# Design review: a minibinder against holo-[acyl-carrier-protein] synthase

The binder covers a mostly helical surface of holo-[acyl-carrier-protein] synthase from Bacillota, where a patch of tryptophan and phenylalanine side chains lies among charged residues, many of them arginines. Every structure described here, and every effect on binding, is a computational estimate rather than a measurement.

Target sequence: MVCGIDIVEVCRIAAWIETRERALGRFFTAQELAYSARHVKTRAATLAGIFAAKEAFYKALGTGFRQGKWTDAEVAHTDLGAPYFIFHGLYVSLVSQYAEPPALSISHDGAYAIAQVVWNVPSVK

Starting binder, 65 residues: GRKFTFAGKTYGAKELAQELFDRAEAYEEYLKKNISDPQEVNRLADAAYLAALDLTYEVLKLDAQ

Two binder helices form the starting interface. On the first, Phe21 rests against the target's Thr19 and Arg20, while Glu25 and Glu28 pair with target arginines. On the second, Leu50 and Leu53 cover the target's Trp16 and Phe27, flanked by binder residues Asp46 and Tyr49 on one side and Asp54 and Tyr57 on the other. All mutations are in the binder. Each mutant is made from and compared with the working design, meaning the best design so far.

Mutant 1. Asp54 goes to Trp and Tyr57 to Lys. Asp54 forms a salt bridge with the target's Arg12 and a hydrogen bond to its Trp16, while Tyr57 hydrogen-bonds to target Glu9 and lies across Cys11, Arg12 and Ala15. The pair is predicted to hurt binding badly. No reliable bound arrangement emerges, so new contacts are unknown. Losing an acid and adding a lysine beside target Arg12 plausibly turns attraction into repulsion.

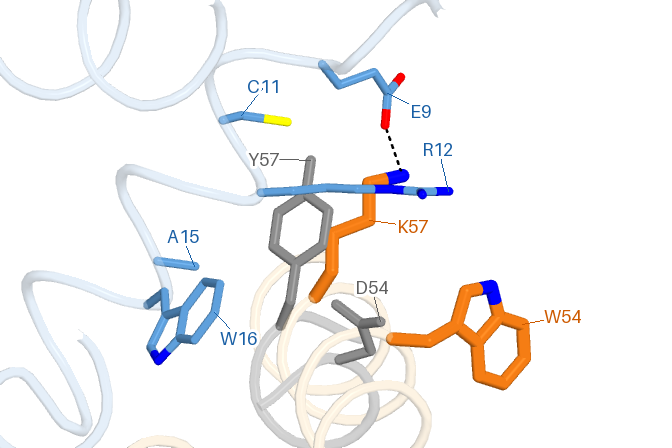
Asp54 to Trp and Tyr57 to Lys, with old side chains in gray, new ones in orange, and target Glu9, Cys11, Arg12, Ala15 and Trp16 in blue. Dashes in these pictures mark polar contacts in a single prediction; the text goes by what most predictions agree on, which may be fewer bonds.

Mutant 2. Glu25 goes to Arg, Asp46 to Tyr and Tyr49 to Val. Glu25 pairs with target Arg20, Asp46 pairs with target Arg26 and touches Trp70, and Tyr49 leans on that same Arg26. The prediction reads as a heavy loss for binding. The binder cannot be placed with confidence, perhaps because two salt bridges to a positively charged surface are removed at once.

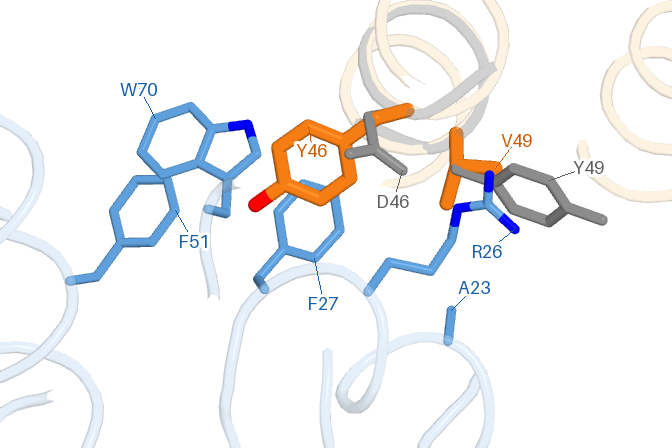
Asp46 to Tyr and Tyr49 to Val, laid onto the earlier design's pose, near target Arg26, Phe27 and Trp70.

Mutant 3. Phe21 goes to Ala and Glu28 to Asp. The ring contacts target Thr19 and Arg20, and the glutamate bridges to target Arg26. The computed verdict is a probable severe impairment. With no dependable pose, the reason is conjecture: alanine offers little packing surface, and aspartate keeps the charge but may be too short to reach its partner.

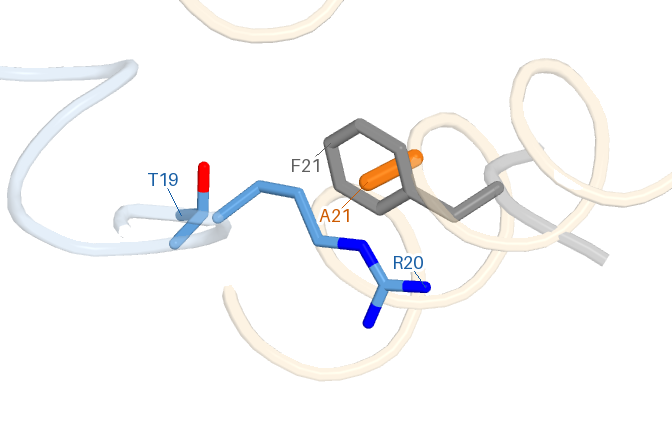
Phe21 to Ala beside target Thr19 and Arg20.

Mutant 4. Phe21 goes to Asn, Asp46 to Tyr and Leu50 to Glu. On the target, the first touches Thr19 and Arg20, the second Arg26 and Trp70, and the third Trp16 and Phe27. This mutant is expected to bind far worse, and its position on the target is unresolved. Burying a carboxylate among aromatic rings is a likely cost, though the other two mutations may contribute.

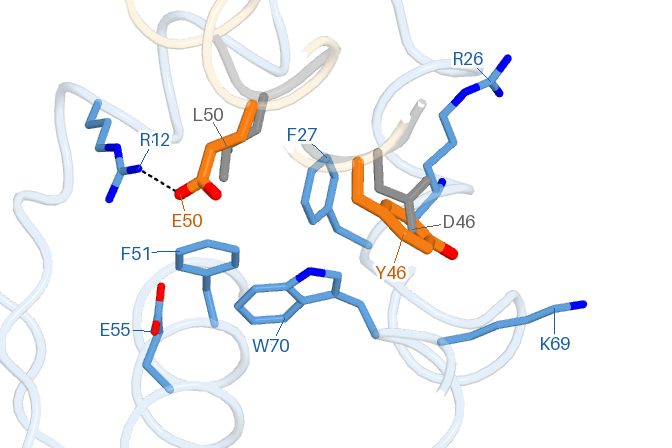
Asp46 to Tyr and Leu50 to Glu among target residues including Arg26, Phe27, Phe51 and Trp70.

Mutant 5. Gln18 goes to His, Glu28 to Leu and Leu50 to Met. Gln18, on the first helix, grazes target Arg20, Glu28 pairs with target Arg26, and Leu50 covers target Trp16 and Phe27. The set amounts to a large downgrade in predicted binding. His18 hydrogen-bonds to target Arg20 and Met50 extends to target Phe51 and Trp70, but Leu28 hardly reaches target Arg26, and binder Asp54 loses its bond to target Trp16. The lost polar interactions may outweigh the added contacts.

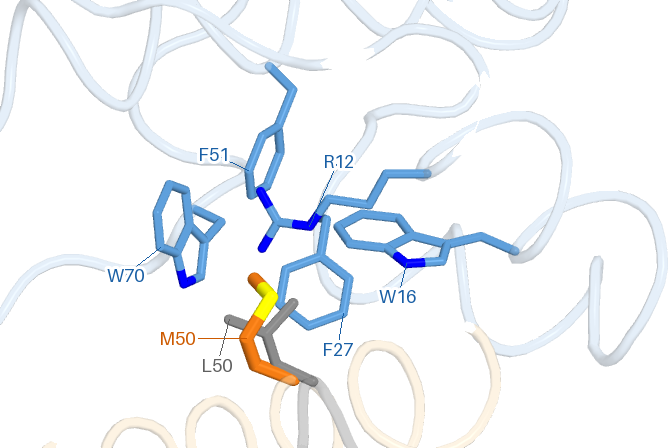
Leu50 to Met with target Trp16, Phe27, Phe51 and Trp70.

Mutant 6. Phe21 goes to Gln, Glu25 to Lys and Leu50 to Phe. The first two original residues meet target Arg20, by packing and by a salt bridge, and the leucine sits on the aromatic patch. As a result of these mutations, modelled affinity falls steeply. No trustworthy complex is obtained. Lysine may repel the arginine, and a rigid ring may crowd the patch.

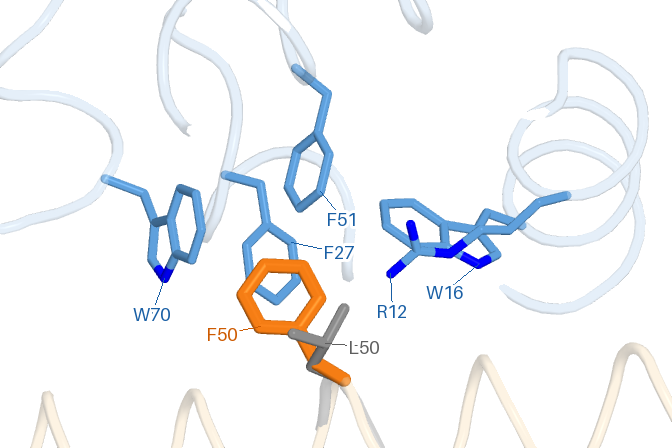
Leu50 to Phe, superimposed on the earlier design's pose, with target Trp16, Phe27, Phe51 and Trp70.

Mutant 7. Asn42 goes to Arg, Arg43 to Met and Tyr57 to Leu, all on the second helix. Asn42 lightly brushes target Arg26 and Lys69, Arg43 just reaches target Arg66, and Tyr57 bonds to target Glu9 while covering its neighbors. The combination is computed to hurt binding greatly. Met43 settles against target Arg66, and Arg42 bonds to the backbone of target Arg26 but sits near the positive charges of that residue and Lys69. Leu57 retains only target Cys11 and Arg12. Charge repulsion and the missing tyrosine are both reasonable suspects.

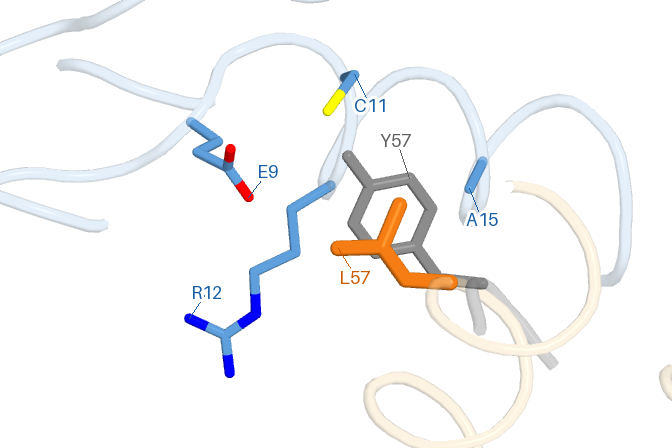
Tyr57 to Leu beside target Glu9, Cys11, Arg12 and Ala15.

Mutant 8. Phe21 goes to Glu and Glu28 to Arg, replacing the ring on target Thr19 and Arg20 and an acid paired with target Arg26. This comes out as a major predicted loss for binding, without a credible pose. Arg28 would presumably face a like charge, and Glu21 would give up nonpolar packing.

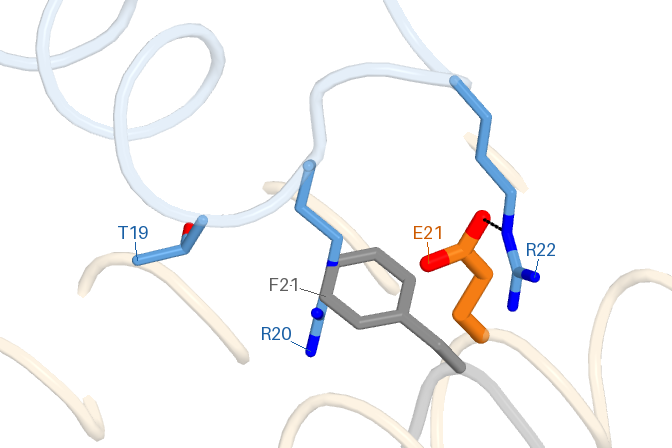
Phe21 to Glu near target Thr19, Arg20 and Arg22.

Mutant 9. Phe21 goes to Thr and Asp54 to Tyr. Phe21 lies against target Thr19 and Arg20, and Asp54 links target Arg12 and Trp16. The expected effect on binding is a severe impairment. The bound geometry is uncertain, but tyrosine cannot replace the aspartate's salt bridge and may be too bulky for its place.

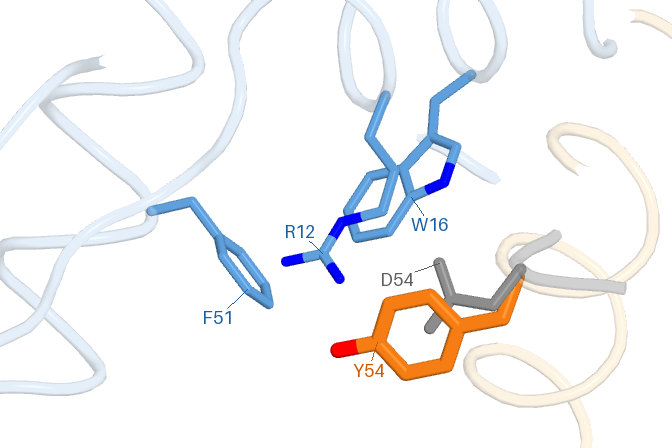
Asp54 to Tyr near target Arg12, Trp16 and Phe51.

Mutant 10. Asn42 goes to Glu and Leu50 to Met. Asn42 makes only glancing contact with target Arg26 and Lys69, and Leu50 rests on target Trp16 and Phe27. This mutant is predicted to bind better and becomes the working design. Glu42 lies against target Lys69, while Met50 adds target Phe51 and Trp70 to the leucine's contacts. An acid probably suits this basic edge, and methionine may fill the patch more fully. Neither mutation is tested alone, and Met50 also appears in the much poorer mutant 5.

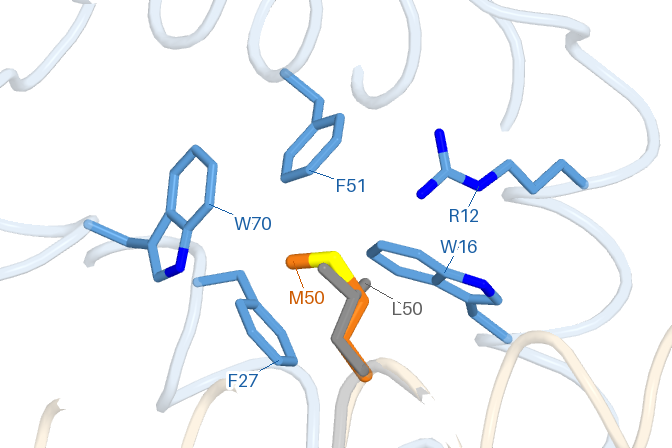
Leu50 to Met among target Arg12, Trp16, Phe27, Phe51 and Trp70.

Mutant 11. Phe21 goes to Val alone. In the working design, the ring leans on target Arg20. The mutation counts as a steep downgrade in modelled binding. Yet Val21 touches target Thr19 and Arg20, binder Gln18 gains hydrogen bonds to both, and binder Lys14 gains a salt bridge with target Glu18. These contacts do not explain the result.

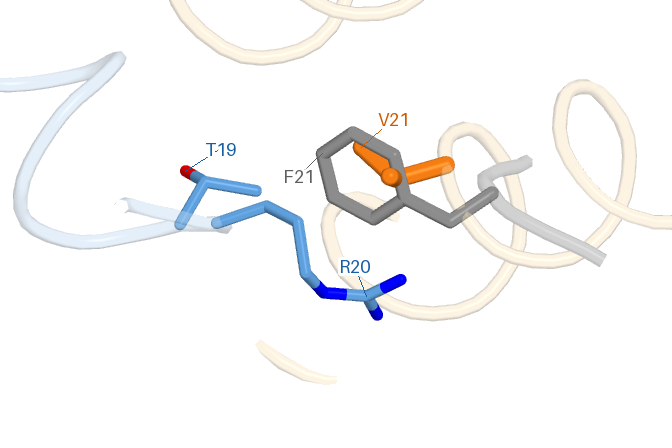
Phe21 to Val beside target Thr19 and Arg20.

Mutant 12. Glu42 goes to Asp, Asp46 to Trp and Tyr57 to Val. Their target partners are, respectively, Lys69, the pair Arg26 and Trp70, and the group of Glu9, Cys11, Arg12 and Ala15. With these changes, predicted affinity drops sharply, and no convincing pose remains. Likely costs are a bulky ring in place of a salt bridge and a valine too small to cover the tyrosine's site.

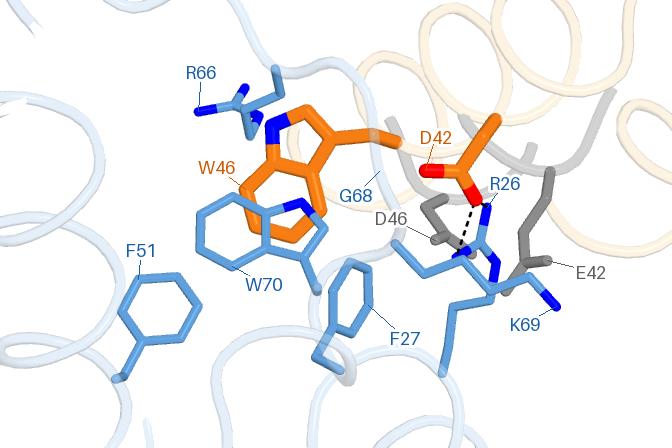
Asp46 to Trp and Glu42 to Asp near target Arg26, Phe27, Lys69 and Trp70.

Mutant 13. Met50 goes to Val, Asp54 to Ile and Tyr57 to Thr. Met50 spans the aromatic patch, Asp54 holds target Arg12 and Trp16, and Tyr57 bonds to target Glu9. Together the mutations are calculated to hurt binding severely. The binder's placement is in doubt. All three new residues branch at the beta carbon, which tends to disfavor a helix, and this may compound the loss of reach and charge.

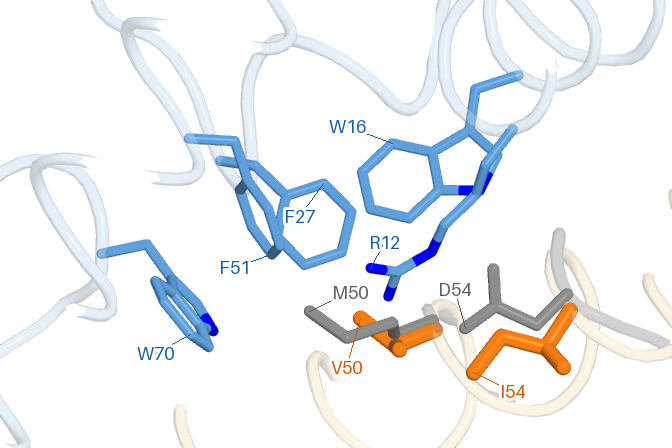
Met50 to Val and Asp54 to Ile, laid onto the earlier design's pose, near target Arg12, Trp16 and Phe27.

Mutant 14. Arg43 and Asp46 both go to Leu. Arg43 skims target Arg66, and Asp46 bridges to target Arg26 while touching Trp70. The model indicates a large loss for binding. Leu43 meets target Phe65 and Arg66, and Leu46 meets target Phe27, Phe65 and Trp70. However, the salt bridge is gone, and target Trp16 loses its packing with binder Met50 and its hydrogen bond with binder Asp54. The new hydrophobic contacts may draw the helix away from a better seat.

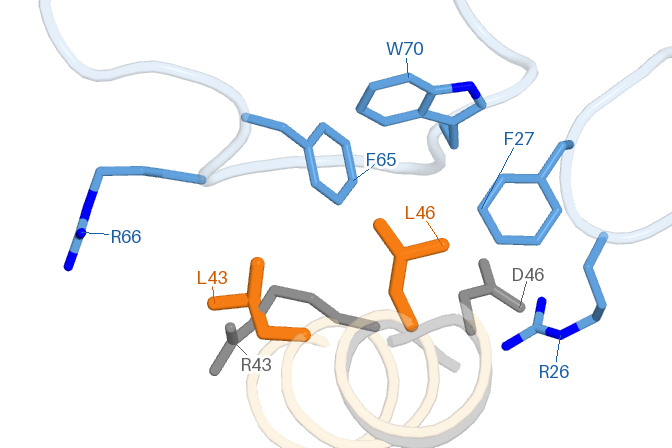
Arg43 to Leu and Asp46 to Leu with target Arg26, Phe27, Phe65, Arg66 and Trp70.

Mutant 15. Met50 goes to Trp and Tyr57 to Val. The methionine contacts target Trp16, Phe27, Phe51 and Trp70, and the tyrosine covers the site around target Glu9. The forecast for binding is a major impairment, with no well-defined complex. Tryptophan may overfill the patch while valine underfills the neighboring site.

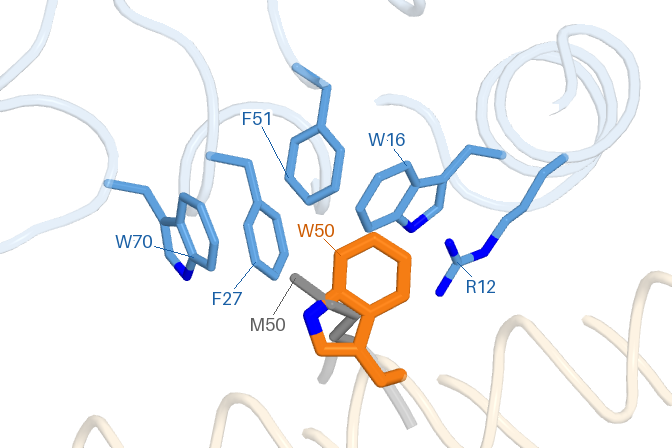
Met50 to Trp with target Trp16, Phe27, Phe51 and Trp70.

Mutant 16. Phe21 goes to Val, Tyr49 to Met and Met50 back to Leu. Phe21 rests on target Arg20, Tyr49 on target Arg26, and Met50 on the aromatic patch. This mutant is expected to bind better, and all three mutations carry forward. Met49 reaches target Ala23 and Phe27 as well as Arg26, and Leu50 keeps the patch except for target Phe51. Binder residues Val21, Lys14 and Gln18 make the same contacts as in mutant 11. Since valine alone fares much worse there, the gain appears to depend on one or both second-helix mutations, perhaps because flexible Met49 extends the nonpolar packing beside Leu50.

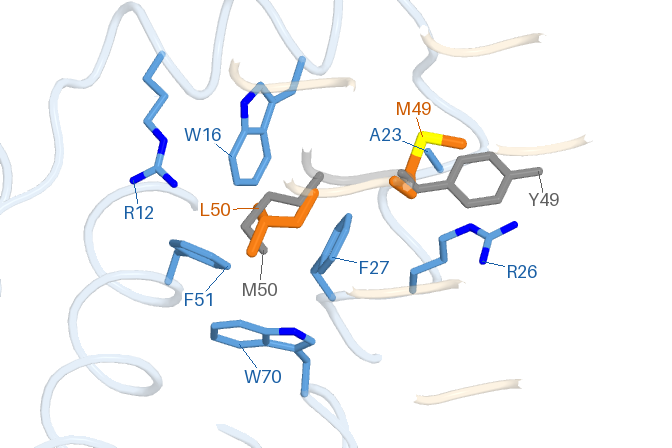
Tyr49 to Met and Met50 to Leu near target Trp16, Ala23, Arg26, Phe27 and Trp70.

Mutant 17. Thr56, on the second helix and in contact with target Thr19, goes to Ala. As a result, predicted affinity increases, and the mutation is kept. Ala56 scarcely meets target Thr19, but binder Leu53 now packs against it. The smaller side chain may let the helix settle more snugly, and alanine's preference for helices may also help.

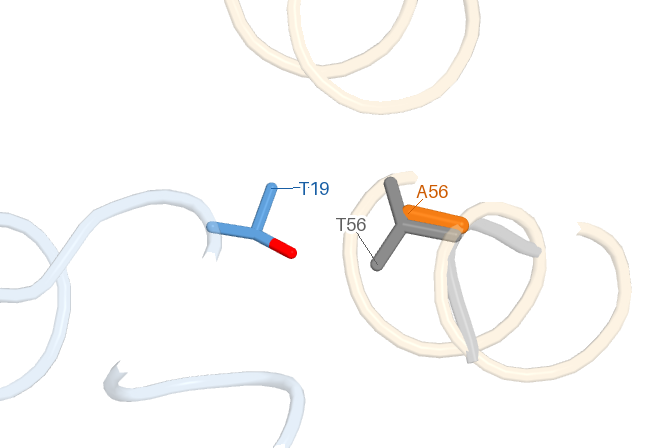
Thr56 to Ala beside target Thr19.

Mutant 17 is the best design overall, with a confidently modelled interface and far better predicted binding than the start. It carries Phe21 to Val, Asn42 to Glu, Tyr49 to Met and Thr56 to Ala.

Final sequence: GRKFTFAGKTYGAKELAQELVDRAEAYEEYLKKNISDPQEVERLADAAMLAALDLAYEVLKLDAQ

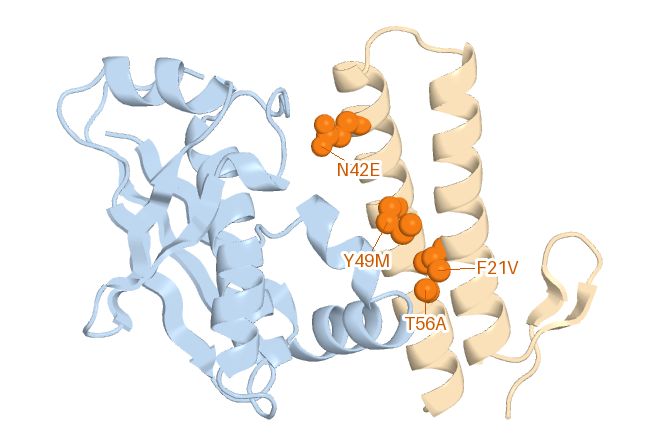
The whole final complex, with the target in pale blue, the binder in pale orange, and side chains that differ from the start as orange spheres.

The predictions favor a binder with an aliphatic center and an acidic rim. At the center, binder Met49, Leu50 and Leu53 together cover target Trp16, Ala23, Phe27 and Trp70, and position 50 accepts leucine or methionine depending on its company. Around the rim, binder Asp22 and Glu25 pair with target Arg20, binder Glu28 and Asp46 with target Arg26, binder Glu42 with target Lys69, and binder Asp54 with target Arg12. Binder Lys14 supplies the opposite pairing with target Glu18. Position 57 favors tyrosine, which both packs and hydrogen-bonds, and position 56 favors alanine over threonine. Position 21 favors a nonpolar side chain, with valine supported only alongside Met49 and Leu50.

The predictions argue against positive charges facing the target's arginines, against charged, aromatic or short branched residues at binder position 50, and against trading salt bridges for hydrophobic contact. Every mutant that replaces binder Glu25, Glu28, Asp46, Asp54 or Tyr57 is predicted to bind far worse. Those replacements always come with other mutations, so their individual costs are unknown, but keeping all five is the best-supported choice.